# An antibody interface with a mycobacterial DUF3592 protein

The target is the DUF3592 domain-containing protein from Mycolicibacterium moriokaense.

Target sequence (residues written without a prefix): MVLLLLGALALLAAPWIRRRRGIGSDWVQGQLLVTGVSPRPDETGEQFVTVTGVINGPTVNEHVVYQQLAIDVDHWPTMGQLFPVMYKPSNPDNWTFAPSQG

Starting antibody Fv (heavy chain H: and light chain L:, each numbered sequentially): VH: EVQLVESGGGLVQPGGSLRLSCAASGFTLSDYPIHWVRQAPGKGLEWVAYILAKIDFTSYADSVKGRFTISADTSKNTAYLQMNSLRAEDTAVYYCAREVSVILAGWYFGYWGQGTLVTVSS VL: DIQMTQSPSSLSASVGDRVTITCRASQSIKKFLAWYQQKPGKAPKLLIYSASTLQSGVPSRFSGSGSGTDFTLTISSLQPEDFATYYCQQADTDPLTFGQGTKVEIK

Folding the sequences together gives this model.
């Protein structure tokens, strides 16, 4: 049951799974669920945000991450947002937002 | 303050090579996709390439694929465009550009350098 | 590749005129469209992103609308500083592509 379910989920995520032949590469695509965000400052332009979240992907389930990023206050992240990310399977604390296409 | 400063443009013969630099300040270059966009004299804008340096992910326009290589040196907060096998149609002002935000869906160029002119002529 | 077609290629207008520029994508780009203004010798300047969201610091006389394949930039009352070339750009997929530009000239 579990193996069949995981296989079916892998087929539904086919773009990621077809690239599993490159699993020996340092980077794999996953999703970040934002679970915590520092308050939006009153200032303009780019300001530091502290983002807490969990990454789910082919090699990790709900891996907790924490990072400070410079983000324009007009695009401040919010709790509950999902973002495509790239992460290292060997160290998922090393992650970045995925390119919007590509 | 976010700034991008291009350098390395100049006159080069067809078949020659040139390396452009895009020095970034006010942000960590590896956290953002960095793009090159060019504009031939009197013409419109053409996207050339981008790099997301943190993961060494690159993408190129078909017109430059195989001839141009985009790279970055994160310790210098600088992106590079190595241009080889240059042709007359590569003559343009080359801009580096950064997206408005890494978390905004879609790619919108909110920050541009001043541009550097590359002239490919005999 | 997604082709972006602007209309018109150029126009002449007077200060105070309402100016409308259109942009058509060869396939749906949802709302992933940007508008840029460029003056001679300068880099492009982002005016509008996500089809209708005004970039910070851009005057409110600029507005954008549309989704899917058909998009419009409107300048409600043209000012002397608005004489420039305007470009649309699809922001959905690489290769990122621009319209050919619309030059707005003084009448």
């Amino acid at each position: 049951m579990v193996l069949l379910l995981l296989g079916a989920l892998a087929l539904l995520a086919a773009p990621w799974i077809r690239r599993r032949r490159g699993i020996g590469s340092d980077w794999v695509q996953g999703q970040l669920l934002v679970t915590g965000v520092s308050p939006r400052p009153d200032e303009t332009g780019e300001q530091f945000v502290t983002v807490t979240g969990v990454i789910n992907g082919p090699t990790v389930n709900e891996h907790v991450v924490y990072q400070q990023l410079a983000i324009d206050v007009d695009h401040w992240p919010t709790m509950g947002q999902l973002f495509p990310v790239m992460y290292k399977p060997s160290n998922p604390d090393n992650w970045t937002f995925a390119p919007s296409q590509g | 303050e976010v700034q991008l400063v291009e350098s390395g443009g100049g006159l080069v013969q067809p078949g020659g090579s040139l390396r452009l630099s895009c020095a970034a300040s006010g942000f960590t270059l590896s956290d953002y996709p960095i793009h090159w966009v060019r504009q031939a004299p009197g013409k419109g804008l053409e996207w050339v390439a981008y790099i997301l340096a943190k993961i060494d992910f690159t993408s190129y326009a078909d017109s430059v694929k195989g001839r141009f290589t985009i790279s970055a040196d994160t310790s210098k907060n600088t992106a590079y465009l190595q241009m080889n096998s240059l042709r007359a149609e590569d003559t343009a002002v080359y801009y580096c550009a950064r997206e408005v935000s890494v978390i905004l869906a879609g790619w919108y160029f909110g920050y541009w350098g001043q541009g550097t002119l590359v002239t490919v002529s005999s | 590749d997604i082709q972006m077609t602007q209309s018109p290629s150029s126009l002449s207008a007077s200060v105070g005129d309402r100016v409308t520029i259109t942009c058509r994508a060869s396939q749906s780009i949802k709302k992933f469209l940007a508008w840029y203004q460029q003056k001679p010798g300068k880099a492009p300047k982002l005016l509008i992103y996500s089809a209708s969201t005004l970039q910070s610091g851009v005057p409110s006389r600029f507005s954008g609308s549309g989704s899917g394949t058909d998009f419009t930039l409107t300048i409600s009352s043209l000012q002397p500083e608005d004489f420039a070339t305007y470009y649309c750009q699809q922001a959905d997929t690489d290769p990122l592509t621009f319209g050919q530009g619309t030059k707005v000239e003084i009448k």

All structures and outcomes here are computed predictions of interface quality, and none has been tested by experiment.

## The heavy-chain loops CDR-H1 and CDR-H2

The first mutant has phenylalanine in place of H:Tyr32 and alanine in place of L:Asp92. The modelled interface is essentially unchanged. In CDR-H1, the tyrosine hydrogen-bonds to the target's Glu46 and the backbone of Ala70, whereas phenylalanine, lacking the hydroxyl, only grazes them. Position L:92, in CDR-L3, brushes Gln101 with either side chain. Those hydrogen bonds seem dispensable in this pose. The starting design remains the template, the best design so far, which changes only when a mutant improves on it.

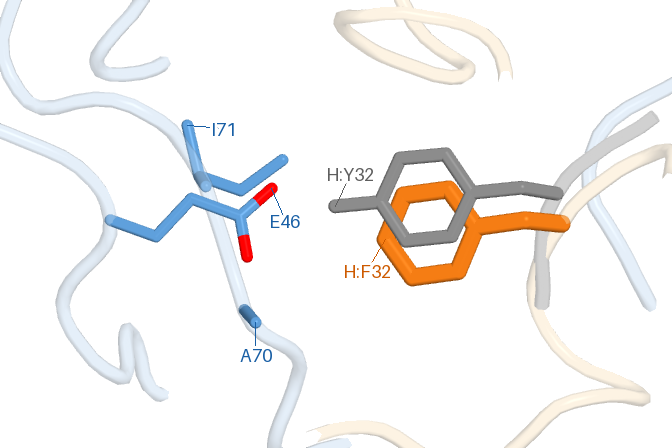
Phenylalanine (new, orange) in place of H:Tyr32 (old, gray), with target residues Glu46, Ala70 and Ile71 in blue. Each close-up shows one of several predicted models, with close polar atoms joined by dashes; only those that persist from model to model count as bonds in the text.

With phenylalanine in place of H:Leu52 and serine in place of L:Thr93, the modelled interface again holds level. The CDR-H2 leucine rests against Pro99, and the larger ring reaches Thr96 too. H:Ile55 gains contact with Pro99 as H:Tyr50 loses it, while the serine just skims Gln101. Packing appears to be redistributed for no net benefit, and neither edit is kept.

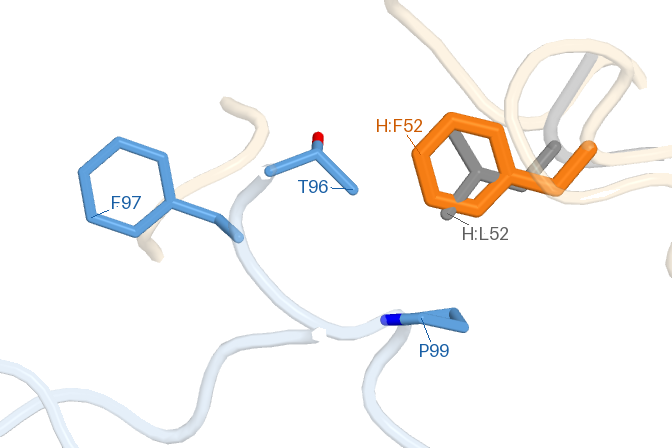
Phenylalanine in place of H:Leu52, near Thr96, Phe97 and Pro99.

Next come methionine in place of H:Lys54 and histidine in place of L:Asp92. The modelled interface deteriorates, and the complex can no longer be placed reliably. The lysine lies against Thr96 and hydrogen-bonds to the Trp95 backbone, a bond methionine's side chain cannot donate. That loss may matter, although the histidine could also contribute.

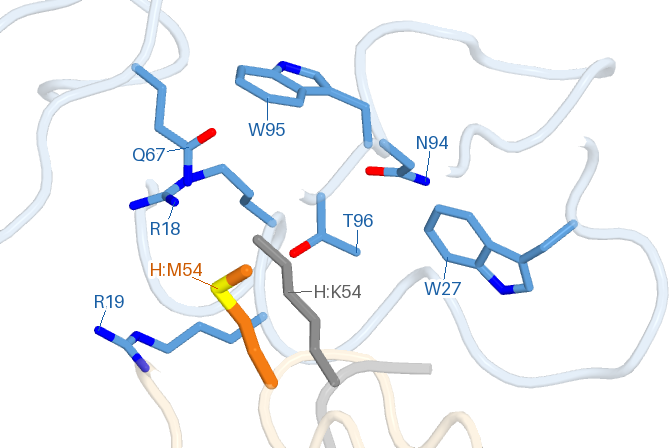
Methionine in place of H:Lys54, with Gln67, Trp95 and Thr96 among the surrounding target residues.

## CDR-H3 around His75 and Phe97

Glutamine in place of H:Ile103, together with lysine in place of H:Gly106, makes the modelled interface deteriorate. No dependable pose emerges. In the template, the isoleucine nestles among Ile71, His75, Pro77, Phe83 and Phe97, a largely hydrophobic patch where an amide would probably find few partners. The glycine hardly meets Ser100, but a long, charged replacement might disturb the loop.

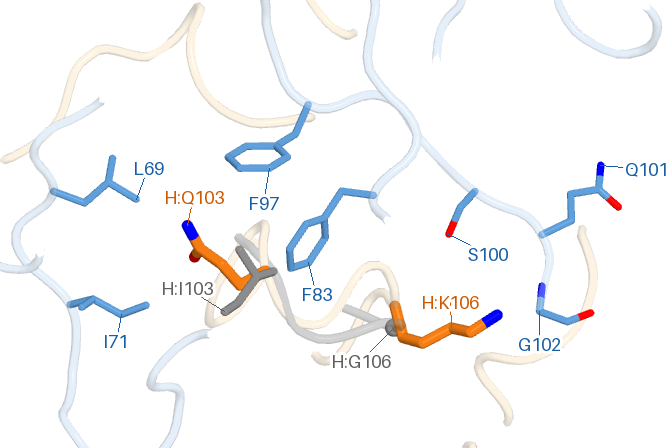
Glutamine in place of H:Ile103 and lysine in place of H:Gly106, with target residues including Ile71, Phe83, Phe97 and Ser100.

Another mutant puts leucine in place of H:Val100 and glutamate in place of L:Asp94. Here the modelled interface improves. Leucine leans on His75 just as valine does, and neither acid at L:94 has a lasting target contact. Nearby, L:Asp92 now settles against Gly102. The contacts do not reveal which edit helps, and both enter the template.

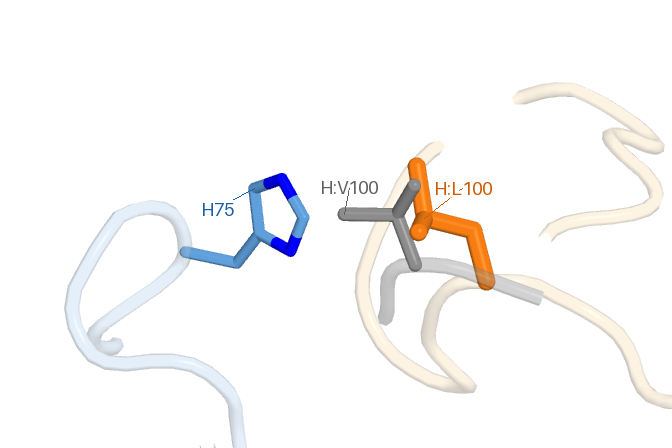
Leucine in place of H:Val100, beside His75.

## CDR-H2 around Trp27 and Met86

When valine in place of H:Ile55 is paired with tyrosine in place of L:Asp92, the modelled interface deteriorates. Isoleucine spans Trp27, Met86 and Thr96, while the shorter valine keeps only Trp27. The tyrosine still touches Gly102 but lacks the aspartate's backbone-to-backbone hydrogen bond with it, and H:Leu104 loses a backbone hydrogen bond to Ser100. Any of these losses could be responsible, and the template stands.

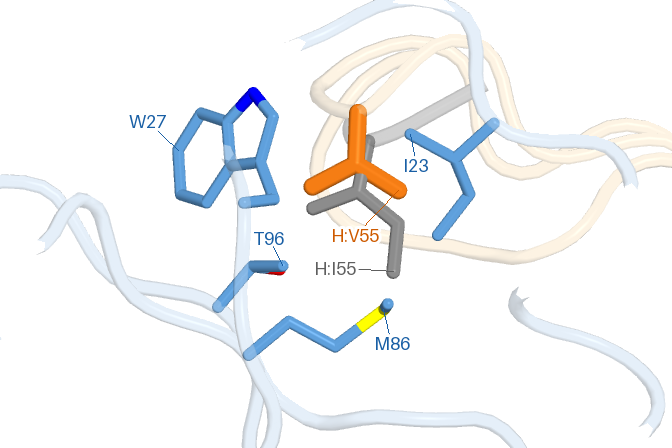
Valine in place of H:Ile55, near Ile23, Trp27, Met86 and Thr96.

Valine in place of H:Ile55 returns, now with isoleucine in place of H:Glu99. The modelled interface improves. This time valine sits against Trp95 and Thr96, H:Phe57 picks up Met86, H:Asp56 forms a salt bridge with Lys88, and H:Asp31 meets Leu69. Meanwhile H:Leu52 leaves Pro99, and the hydrogen bonds from H:Lys54 to Trp95 and H:Leu104 to Ser100 disappear.

Neither residue at H:99 makes steady contact with the target, so any effect there is presumably indirect, perhaps through the shape of CDR-H3. The two valine mutants show that one edit can fare differently with different partners. Both edits are carried forward.

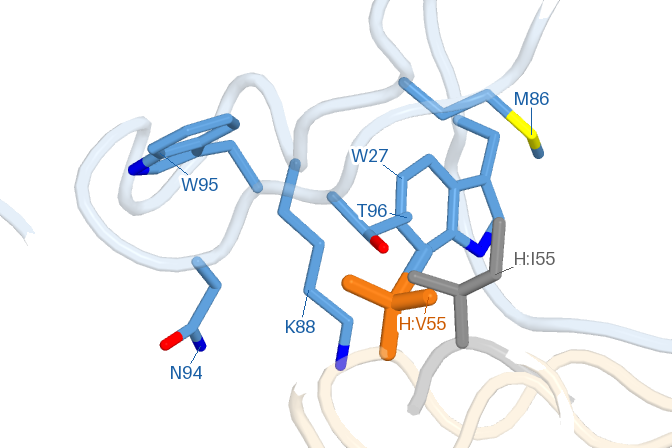
Valine in place of H:Ile55, with Trp27, Met86, Lys88, Trp95 and Thr96.

## CDR-H3 against the target's strands

With tyrosine in place of H:Ser101 and tyrosine in place of L:Leu96, the modelled interface improves. Serine touches only His75. The new H:Tyr101 lays its ring against Leu69, Ile71 and Phe97, hydrogen-bonds to Thr96, and pairs its backbone with that of Asp72. An aromatic ring with a polar tip plausibly suits this hydrophobic surface with a polar neighbour.

The pose shifts as well: H:Tyr32 comes to rest on Leu69 and Ala70, H:Leu52 regains Pro99, and contacts with Arg21, Gly22 and Ile23 are lost. L:Tyr96 merely grazes Pro99, where leucine had no steady contact. The heavy-chain edit looks the likelier cause, but it is not isolated, and both join the template.

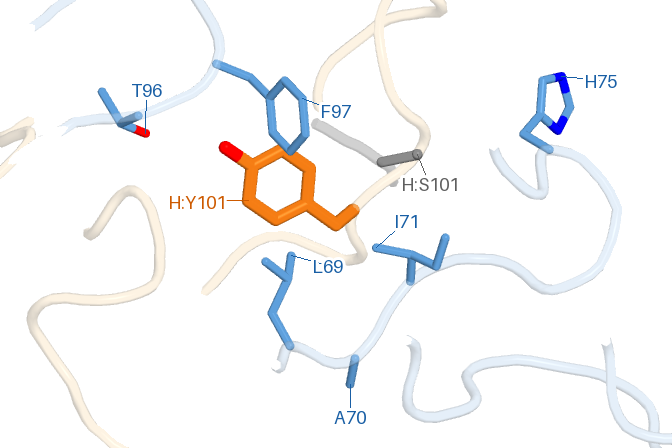
Tyrosine in place of H:Ser101, with Leu69, Ile71, His75, Thr96 and Phe97.

Leucine in place of H:Ala105, combined with glutamine in place of L:Ser56, makes the modelled interface deteriorate sharply. The binding pose becomes uncertain. The alanine only brushes His75 and the CDR-L2 serine has no stable target contact, so the contacts explain little. Leucine may be too bulky for this part of CDR-H3.

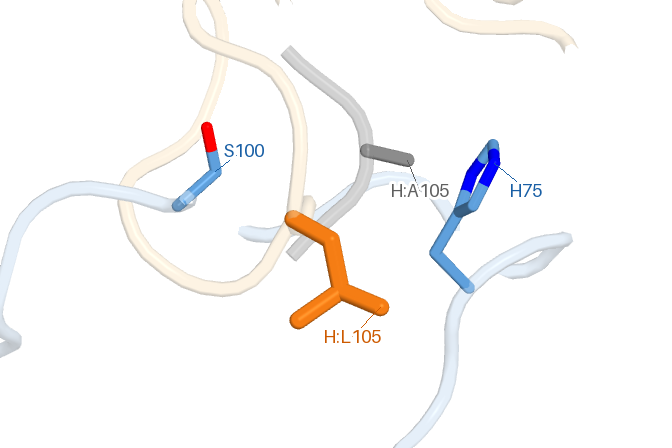
Leucine in place of H:Ala105, near His75 and Ser100.

The next mutant carries aspartate in place of H:Lys54 and glutamine in place of H:Ile103. Its modelled interface deteriorates greatly, leaving no trustworthy pose. In this template the lysine hydrogen-bonds to Gln67, and the isoleucine fits against Ile71, Phe83 and Phe97. Reversing the charge at one site while making the other polar could undermine both contacts.

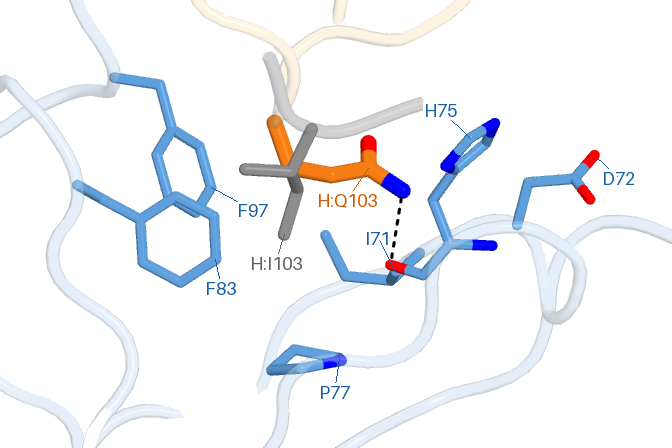
Glutamine in place of H:Ile103, with Ile71, His75, Pro77, Phe83 and Phe97.

Given valine in place of H:Asp31 and lysine in place of H:Ile103, the modelled interface again deteriorates severely, and the pose is unresolved. Valine cannot reproduce the aspartate's side-chain hydrogen bonding, here directed at Gln67, and lysine brings a charge to the hydrophobic patch. Every polar replacement of H:Ile103 has fared poorly, which suggests a need for a nonpolar residue, though each came with a second edit.

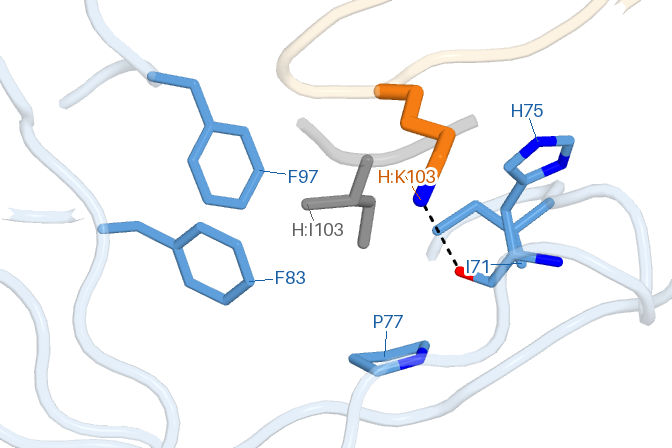
Lysine in place of H:Ile103, facing Ile71, His75, Pro77, Phe83 and Phe97.

Asparagine in place of H:Leu100 and histidine in place of H:Tyr111 produce a steep deterioration of the modelled interface. The leucine only skirts Glu46 and Asp72, but the tyrosine lies against Glu46 and hydrogen-bonds to it. Neither replacement holds on to the target. H:Tyr101 now engages Glu46 and H:Lys54 meets Trp95, while H:Tyr32 loses its packing with Leu69 and Ala70 and H:Leu52 leaves Pro99. Histidine may be too short to stand in for tyrosine, or leucine may have been supporting the loop.

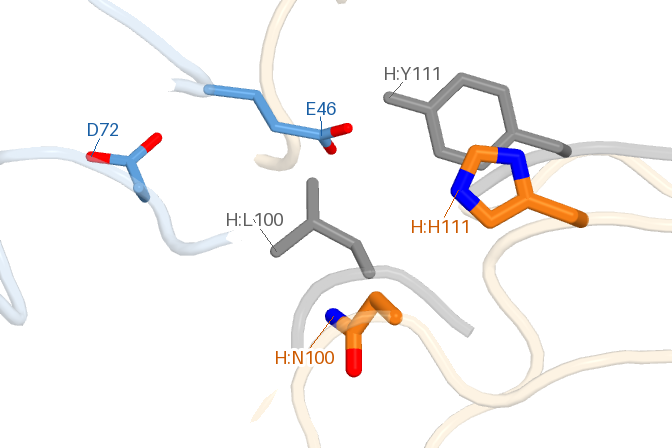
Histidine in place of H:Tyr111 and asparagine in place of H:Leu100, near Glu46 and Asp72.

With isoleucine in place of H:Leu52 and serine in place of H:Tyr101, the modelled interface deteriorates. Leucine covers Met86, Thr96 and Pro99, but its branched isomer keeps only Thr96. Serine returns to His75, giving up the tyrosine's packing and hydrogen bonds. The pose moves, recovering earlier contacts such as H:Lys54 with Trp95 and loosening H:Tyr32 from Leu69 and Ala70. This fits the idea that H:Tyr101 sets the template's orientation.

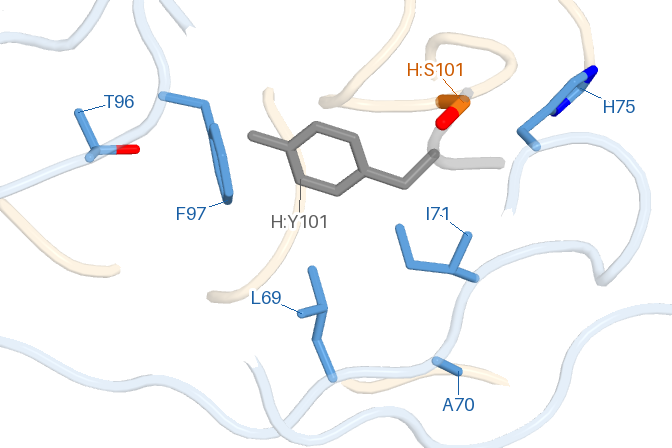
Serine in place of H:Tyr101, with Leu69, Ile71, His75, Thr96 and Phe97.

## The heavy chain around Glu46, Ala70 and Met86

Histidine in place of H:Tyr32 comes with glycine in place of L:Ser56, and the modelled interface deteriorates markedly. The tyrosine rests on Leu69 and Ala70 and hydrogen-bonds to the Ala70 backbone, whereas histidine makes no lasting contact. Position L:56 remains uninvolved. As the pose shifts, H:Tyr101 engages Glu46, and H:Asp31 and H:Lys54 both release Gln67. Since phenylalanine was tolerated in the starting design, a large, mostly nonpolar ring may matter more than the hydroxyl, although that was a different pose.

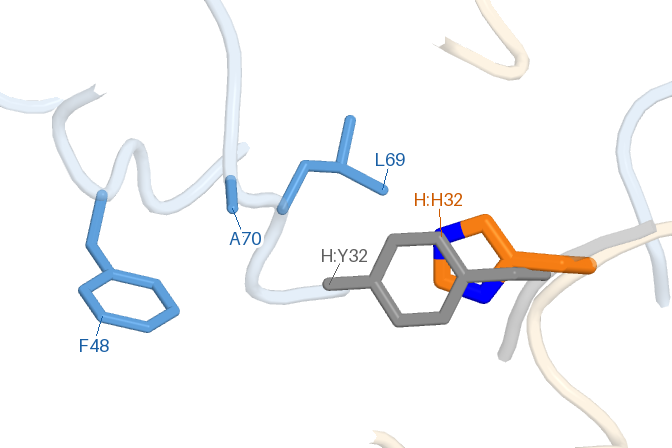
Histidine in place of H:Tyr32, near Phe48, Leu69 and Ala70.

A further mutant has glutamate in place of H:Asp31 and lysine in place of H:Arg98. The modelled interface deteriorates badly, with no credible pose. Both edits preserve charge, but the aspartate's hydrogen bond to Gln67 and the arginine's salt bridge with Glu46 may also depend on geometry. Glutamate is longer than aspartate, and lysine lacks arginine's flat, branched set of hydrogen-bond donors.

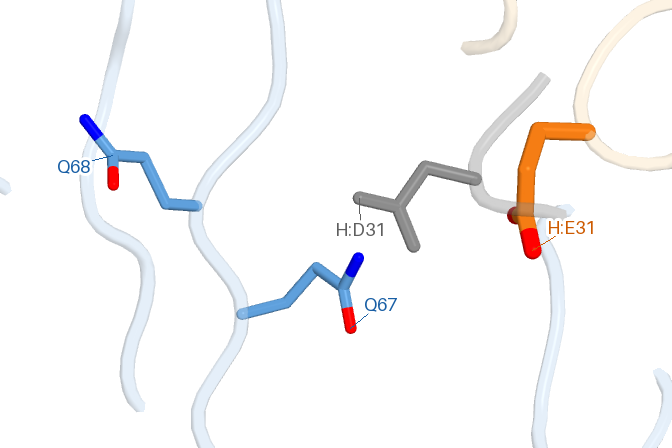
Glutamate in place of H:Asp31, beside Gln67 and Gln68.

Leucine in place of H:Phe57 and phenylalanine in place of H:Tyr101 bring a large deterioration of the modelled interface. The prediction settles on no clear arrangement. Leucine offers less surface than the ring that lies against Trp27 and Met86, and phenylalanine at H:101 has no hydroxyl to offer Thr96. Either loss might account for the result.

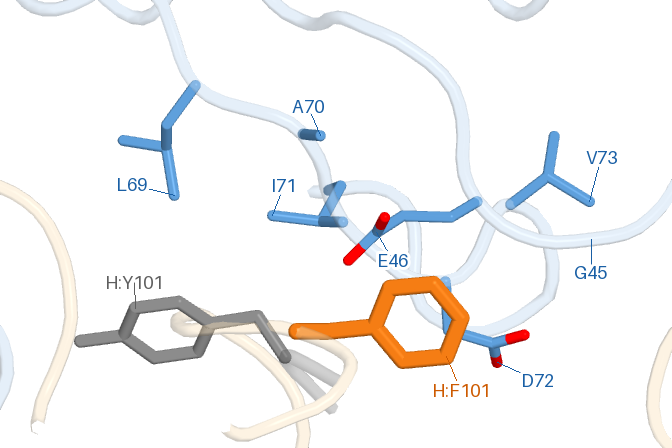
Phenylalanine in place of H:Tyr101, overlaid on the template's pose, with Glu46, Leu69, Ile71 and Asp72.

With arginine in place of H:Tyr101 and serine in place of H:Ala105, the modelled interface deteriorates drastically and the pose is again indeterminate. Arginine puts a flexible, charged side chain where the ring meets Leu69, Ile71 and Phe97, probably a poor match. The serine adds polarity at a position only marginally in touch with His75, and its share is unknown.

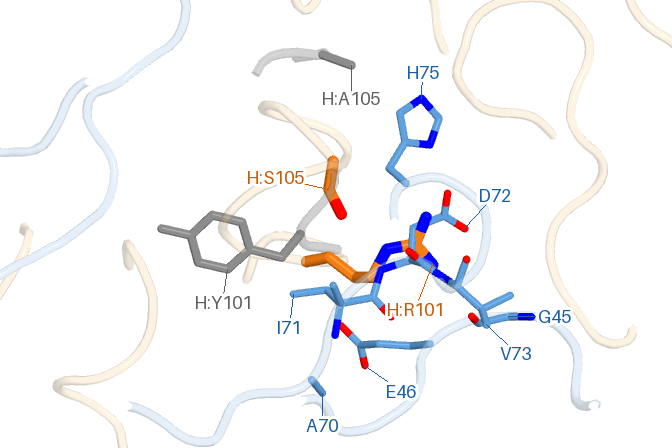
Arginine in place of H:Tyr101 and serine in place of H:Ala105, overlaid on the template's pose, with Glu46, Ile71, Asp72 and His75.

When phenylalanine in place of H:Leu52 accompanies isoleucine in place of H:Val55, the modelled interface deteriorates steeply, and no reliable complex is predicted. Leucine contacts Met86, Thr96 and Pro99, while valine fits against Met86, Tyr87, Trp95 and Thr96. The two larger residues coexisted without penalty in an early mutant, so the present pose may simply leave them less room.

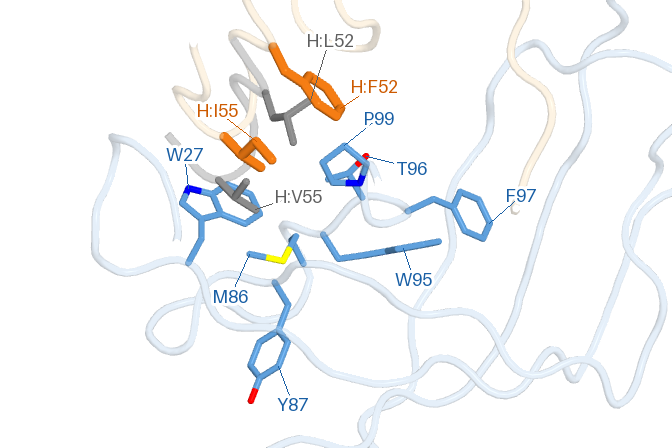
Isoleucine in place of H:Val55 and phenylalanine in place of H:Leu52, with Met86, Tyr87, Trp95, Thr96 and Pro99.

## The whole interface

The best design is the template that took up H:Tyr101 and L:Tyr96, and it also carries H:Val55, H:Ile99, H:Leu100 and L:Glu94. Its modelled interface is confidently predicted and far better than the starting one.

Its sequence is: VH: EVQLVESGGGLVQPGGSLRLSCAASGFTLSDYPIHWVRQAPGKGLEWVAYILAKVDFTSYADSVKGRFTISADTSKNTAYLQMNSLRAEDTAVYYCARILYVILAGWYFGYWGQGTLVTVSS VL: DIQMTQSPSSLSASVGDRVTITCRASQSIKKFLAWYQQKPGKAPKLLIYSASTLQSGVPSRFSGSGSGTDFTLTISSLQPEDFATYYCQQADTEPYTFGQGTKVEIK

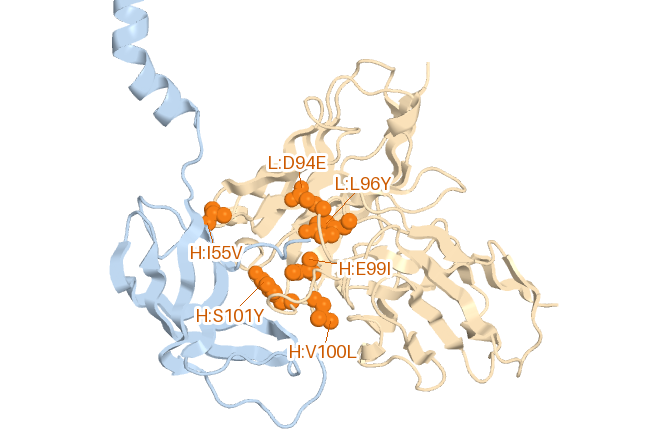
The final complex, with the target in pale blue, the binder in pale orange and the side chains that differ from the start as orange spheres.

Because the edits came in pairs, preferences at single positions are inferences. The predictions favor a hydrophobic centre supplied by CDR-H3: tyrosine at H:101 against Leu69, Ile71 and Phe97, with hydrogen bonds to Thr96 and the Asp72 backbone, and isoleucine at H:103 against Ile71, Phe83 and Phe97. Alongside, they favor a large ring at H:32 over Leu69 and Ala70. Around Met86, the favored CDR-H2 combines leucine at H:52, compact valine at H:55 and phenylalanine at H:57.

At the rim, the predictions favor polar partners of suitable shape: H:Arg98 and H:Tyr111 for Glu46, H:Asp31 and H:Lys54 for Gln67, and H:Asp56 for Lys88. They argue against polar or charged residues at H:103, replacing the tyrosine at H:101 or the alanine at H:105, enlarging H:52 and H:55 together in this pose, and assuming that a like charge can fill the same role.